Target, a STAS domain-containing protein from Streptomyces: MYDVTTELHGRSATLTPRGDIDHDSLDHLRSCLTGLPDTVAEIIWDLHAVTFVDVAGLHLLSTPTLPAQITLTSLPPQAARLLETAHATFPDQGWDRHLATPEEPRHRAHKRPKQPDTGPQV

Starting design, a 63-residue minibinder: PISDDIKKIFKLNRPVYSEGPKLSEKEIDKFIKSFIYSVAEILGIKLTYDEAKEIAKEQGLIQ

The two are predicted to dock like this:
Amino acid sequence: MYDVTTELHGRSATLTPRGDIDHDSLDHLRSCLTGLPDTVAEIIWDLHAVTFVDVAGLHLLSTPTLPAQITLTSLPPQAARLLETAHATFPDQGWDRHLATPEEPRHRAHKRPKQPDTGPQV
Amino acid sequence: PISDDIKKIFKLNRPVYSEGPKLSEKEIDKFIKSFIYSVAEILGIKLTYDEAKEIAKEQGLIQ
Repeated sequence: MYDVTTELHGRSATLTPRGDIDHDSLDHLRSCLTGLPDTVAEIIWDLHAVTFVDVAGLHLLSTPTLPAQITLTSLPPQAARLLETAHATFPDQGWDRHLATPEEPRHRAHKRPKQPDTGPQV
Repeated sequence: PISDDIKKIFKLNRPVYSEGPKLSEKEIDKFIKSFIYSVAEILGIKLTYDEAKEIAKEQGLIQ
């Protein structure tokens, strides 16, 4: 990892790391988070320029940063696969809050095409 | 024999680093450090560098 770009948009901060995210990147990533204004309510990690991420890097990126919410976006295929595999391997570690596709199969796993029950009422 | 959970973390990282017949010294060092961090953060277990290196040998990542 050789750079992190920070952009502020209202109460959202978008951080764009570039290069490899591994153990050597963690101090820089943490510094970027601690440098954010207290008014930030949402942190968006834009990963489009990430060339490599391992479990250590992914763990840091996905770790809750109170009070702000964390969103991962533009995951490279390697990062997306790692996130899914980490959730499958450790289901209770909270990895699923960053999965964009599969909902947790709590007790609402089955879903048929439905029509709006709350359709227009007038 | 290492615990099953430590082995699971090893296997999560391995496909990311293991792309050819030989890793560079830099790649091995990064793997070991990231593995130690991941085991500590996910399992609460502290590994020394030497312990992690021994696990990597047992798992076939290095010689």

The site had a largely hydrophobic patch, including target F52, V55, A86 and F90, and a more polar side around target D22, H23 and D54. Binder helix 1 lay mainly on the patch, while helix 2 ran from the polar side past target A56 and H59. All structures and effects came from comparing computed models of the interface, and none was measured.

The first mutant, P15D in helix 1, ranked far higher than the start and was carried forward. The proline had made no stable contact, and the aspartate only grazed target T85. Elsewhere, binder S34 and E41 gained hydrogen bonds to target H23 and H59, while binder Y17 and Y37 lost theirs to target D54 and R30. The benefit may have been indirect, with the backbone settling differently once free of proline's ring.

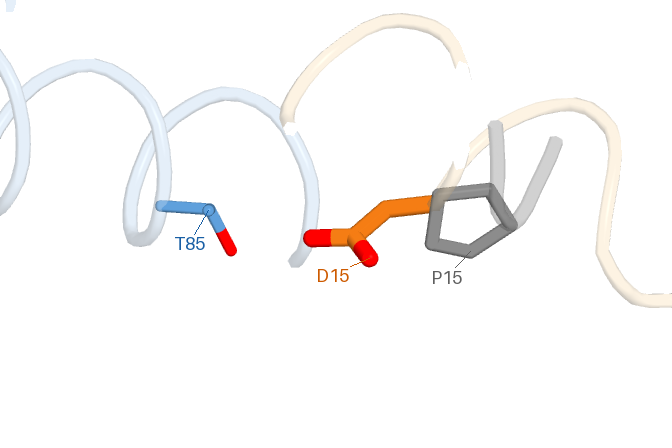
P15D beside target T85, with the old side chain in gray, the new one in orange and the target's residues in blue. Only one of the repeated predictions is pictured each time, with dashes for its possible hydrogen bonds; some don't hold up in repeat predictions, and the text doesn't count them.

Y37F left predicted affinity about the same and was not kept. Both rings rested against target H23 and L26, suggesting that the hydroxyl added little in this design.

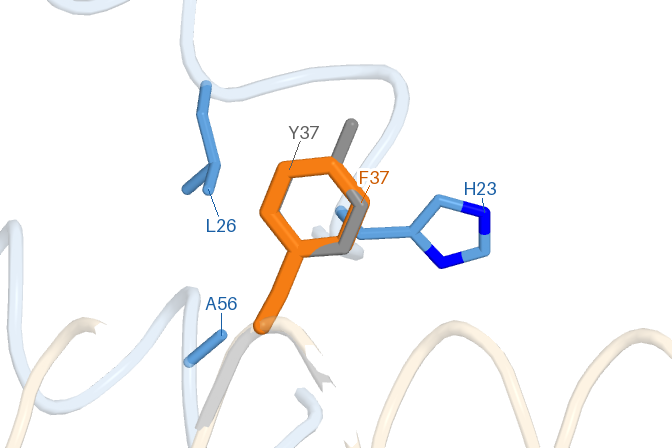
Y37F with target H23, L26 and A56.

V16Y was predicted to impair binding severely. Valine had touched target F52, D54 and L82. Tyrosine kept F52 and L82 and hydrogen-bonded to target Q78, but lost D54. The ring may have been too bulky here for a new hydrogen bond to compensate.

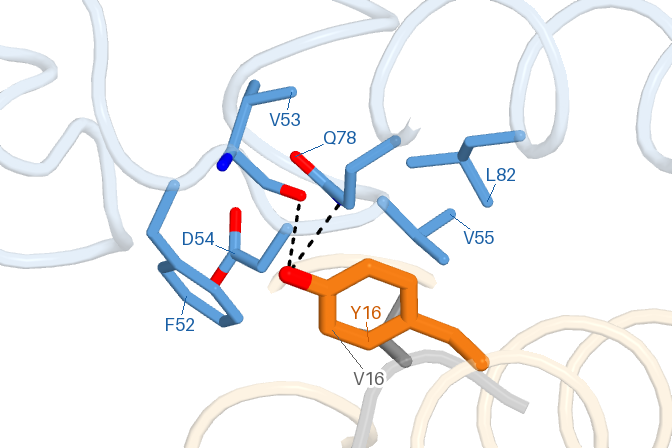
V16Y among target F52, D54, Q78 and L82.

The I42K mutant ranked about level with the best design so far, which stayed unchanged. Lysine exchanged isoleucine's contact with target H59 for a hydrogen bond to target Q93. Helix 2 gained contacts with target A56 as helix 1 lost some with T89 and F90, so the changes may have cancelled out.

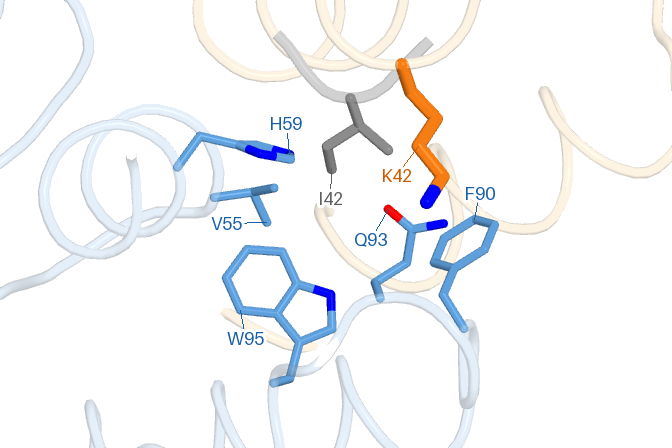
I42K with target H59, F90 and Q93.

With K33L, the design was far less likely to bind, by the model. Lysine had lain against target H23, but the mutant could not be placed reliably on the target, leaving no new contacts to compare. A long, positive side chain plausibly suited this acidic neighborhood better than leucine.

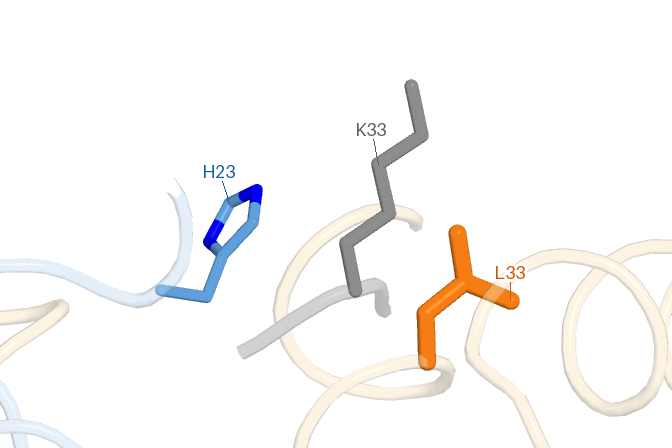
K33L, overlaid on the earlier design's pose, beside target H23.

For D5V, the predicted effect was strongly negative. Valine touched target F90 just as aspartate had, so the local contact did not explain the result. The losses lay elsewhere: binder K8 left target F90, binder I42 left target H59, and binder S34 lost its hydrogen bond to target H23.

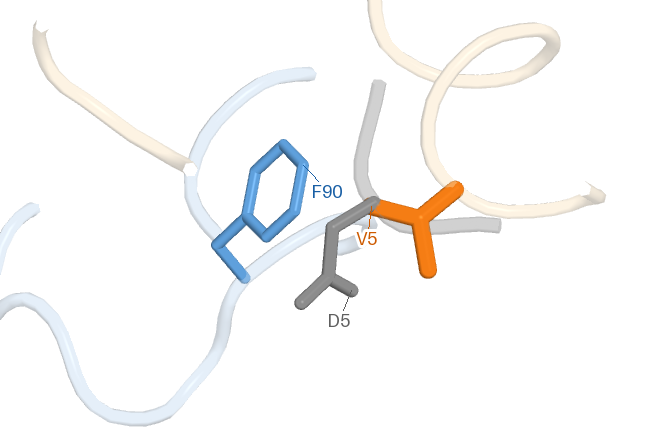
D5V next to target F90.

L12W made little difference to predicted binding, and leucine was retained. It had sat among target V55, T85, A86, T89 and F90. Tryptophan gave up T89 and F90 but reached target L58, H59, L82 and W95, and hydrogen-bonded to the L82 backbone. These gains may have offset the losses, which included the hydrogen bonds from binder S34 to target H23 and D54.

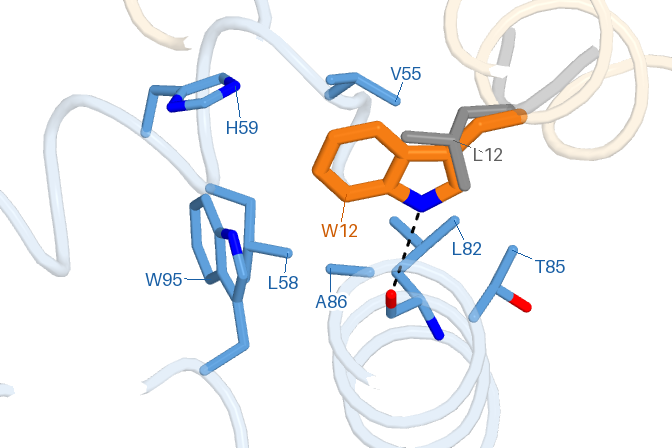
L12W among target V55, L58, H59, L82, T85, A86 and W95.

L12R ranked far lower than the best design so far. Where leucine had nestled into the hydrophobic patch, the arginine mutant gave no trustworthy bound arrangement. The cost of burying a charge there was a likely cause.

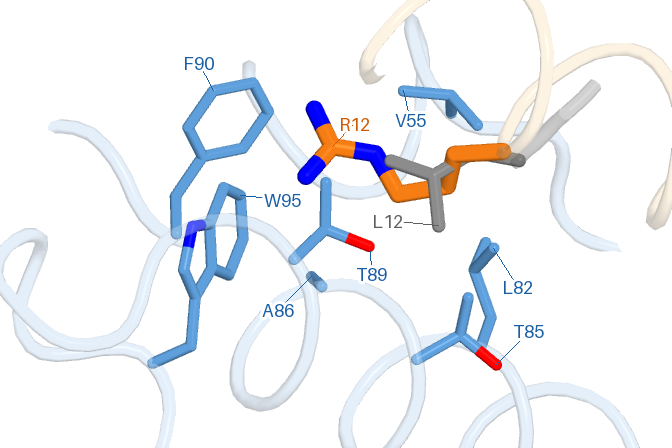
L12R with target V55, T85, A86, T89 and F90.

Predicted affinity was much lower with L12F. Like tryptophan, phenylalanine kept target V55, T85 and A86, added L82 and lost T89 and F90, and binder S34 lost the same hydrogen bonds. It lacked tryptophan's wider reach and backbone hydrogen bond, however, so it may have disturbed the fit without the same compensation.

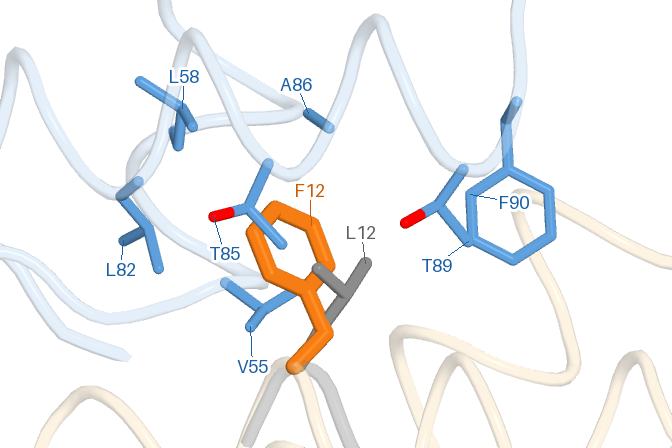
L12F among target V55, L82, T85, A86, T89 and F90.

N13Y was predicted to impair binding. Asparagine had touched target V55, and tyrosine added a contact with target D54 and a hydrogen bond to the A56 backbone. Meanwhile binder L12 lost target T89 and F90, and binder S34 lost its bond to target H23. The ring may have shifted the binder, though the contacts gave no clear cause.

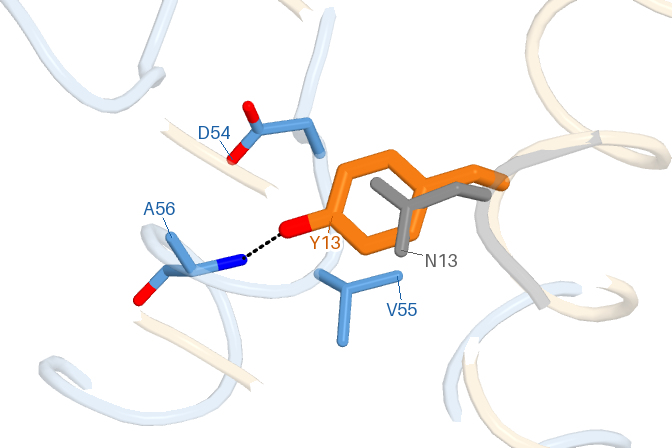
N13Y beside target D54, V55 and A56.

The predicted effect of Y17M, in a binder loop, was roughly neutral, and tyrosine stayed. Its ring had leaned on target F52, whereas methionine found no lasting partner, so that contact appeared dispensable.

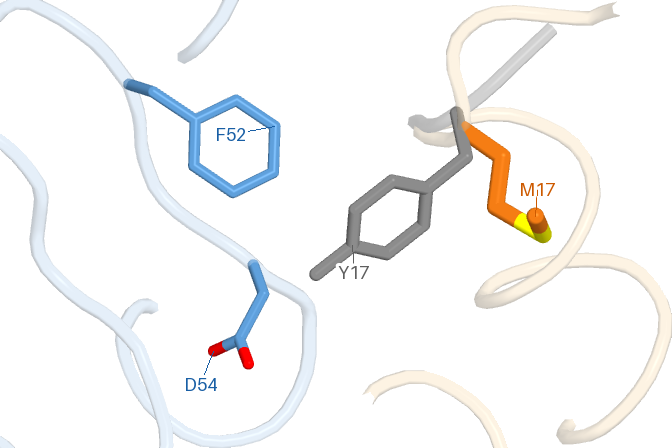
Y17M with target F52 and D54.

V16A ranked higher and joined P15D in the best design so far. Alanine preserved valine's contacts with target F52, D54 and L82, and its backbone hydrogen-bonded to target Q78. Binder K30 gained a salt bridge to target D24 and binder S34 a hydrogen bond to the target A56 backbone, although S34 lost its bond to H23 and binder L12 lost T89 and F90. Together with V16Y, this suggested that a small side chain let the end of helix 1 sit closer to the target.

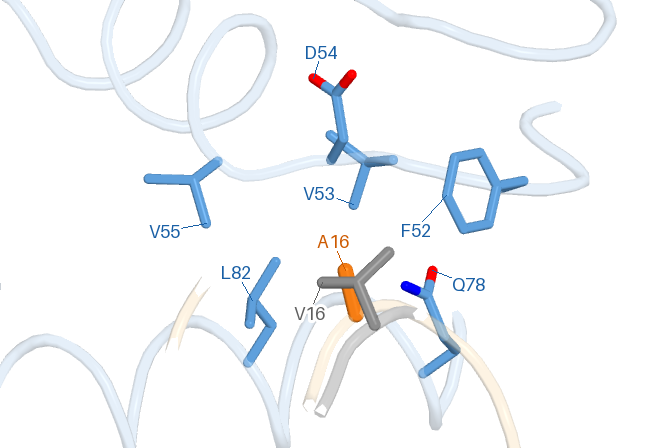
V16A among target F52, D54, Q78 and L82.

On this background, N13V made the design much less likely to bind, by the model. Both residues touched target V55, but binder A16 lost target F52, D54 and Q78, even as helix 2 gained polar contacts. Valine branches close to the backbone, which may have unseated the nearby end of helix 1.

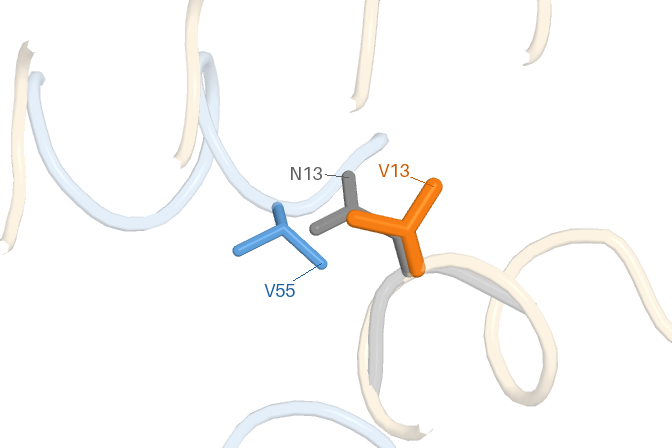
N13V next to target V55.

L12H lowered predicted affinity. Leucine now contacted target V55, L82, T85 and A86. Histidine kept most of that packing and added hydrogen bonds to T85 and to the backbones of L82 and A86. Those bonds may not have repaid the cost of stripping water from a polar ring in a hydrophobic spot.

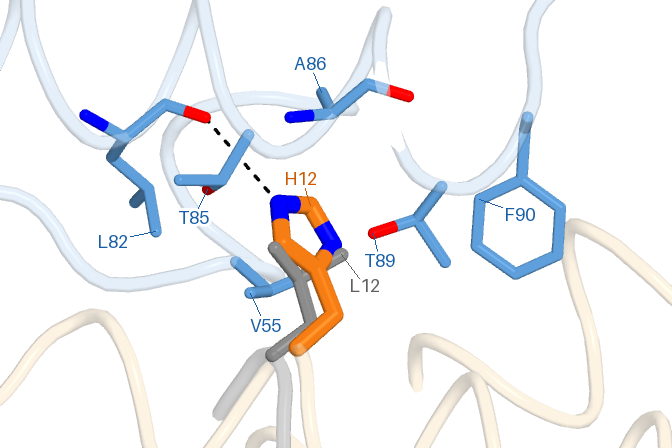
L12H among target V55, L82, T85 and A86.

The K30Y mutation had a negative predicted effect. Lysine had formed salt bridges with target D22 and D24, while tyrosine hydrogen-bonded to D22 and lay against D22 and H23. Losing the positive charge beside these aspartates was the probable cost.

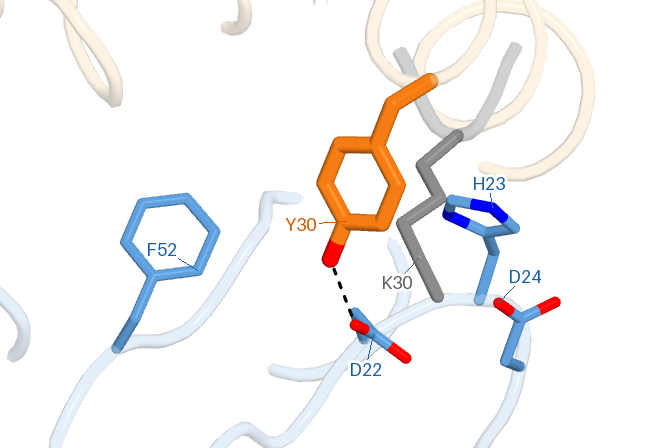
K30Y with target D22, H23 and D24.

K30R was predicted to improve binding and was kept. Arginine held on to the salt bridge with target D22, traded the one with D24 for one with D20, and also pressed against target D22 and F52. Its broad, flat charged group seemed well suited to bridging carboxylates while resting on an aromatic ring.

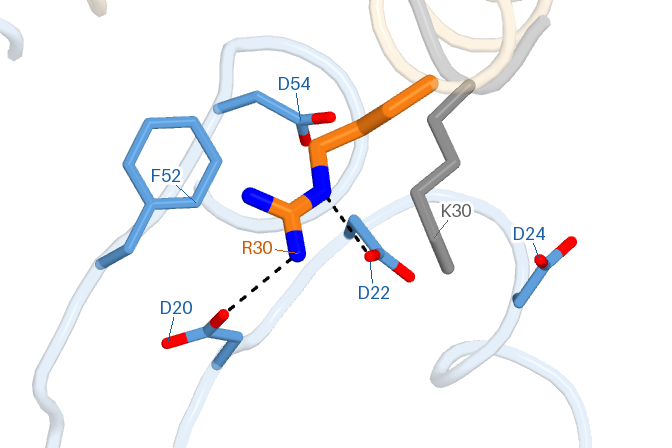
K30R with target D20, D22, D24 and F52.

N13V, tried with K30R now in place, ranked far lower. The contact with target V55 again survived, and binder A16 again lost target F52 and D54. Gains elsewhere, such as a hydrogen bond from binder S34 to target D54, did not make up the difference. The repeat supported the idea that position 13 influenced how A16 was seated.

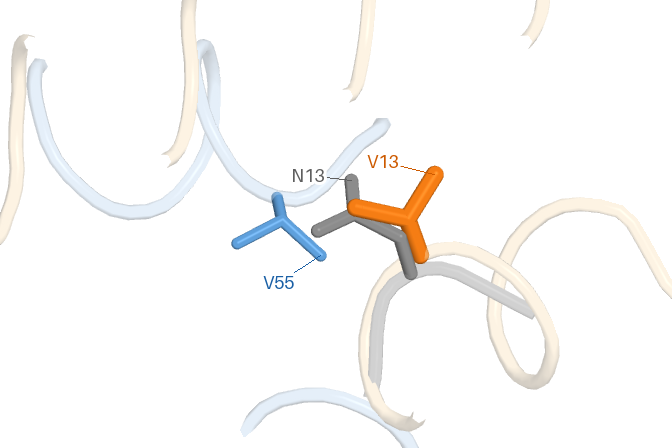
N13V beside target V55.

The best design overall carried P15D/V16A/K30R, ranked far higher than the start, and had a confidently predicted interface.

Its sequence: PISDDIKKIFKLNRDAYSEGPKLSEKEIDRFIKSFIYSVAEILGIKLTYDEAKEIAKEQGLIQ

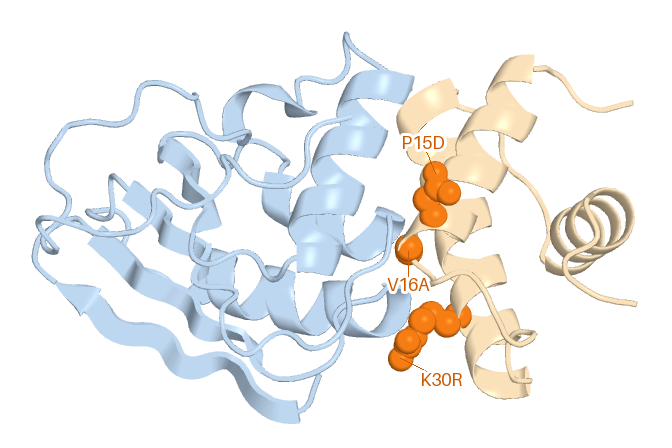
The whole final complex, with the target in pale blue, the binder in pale orange and the side chains of P15D/V16A/K30R as orange spheres.

The predictions favored a binder whose first helix fitted the hydrophobic patch closely, with K8 and I9 on target F90 and L12 on target V55, T85 and A86. Position 12 called for leucine, and only tryptophan matched it among the replacements tried. Asparagine was preferred at 13 beside target V55, aspartate over proline at 15, and a small residue at 16 against target F52, D54 and L82. On helix 2, they favored positive side chains facing the target's aspartates: arginine at 30 for D20 and D22, and lysine at 33 for D24 and neighboring H23. Binder S34 bonded to the target A56 backbone, and either tyrosine or phenylalanine at 37 covered target H23 and L26, while positions 17 and 42 each tolerated a change. The choices to avoid, by the model, were valine at 5 or 13, tyrosine at 13 or 16, arginine, histidine or phenylalanine at 12, and uncharged replacements at 30 or 33. Extra hydrogen bonds alone were no guarantee of higher predicted affinity.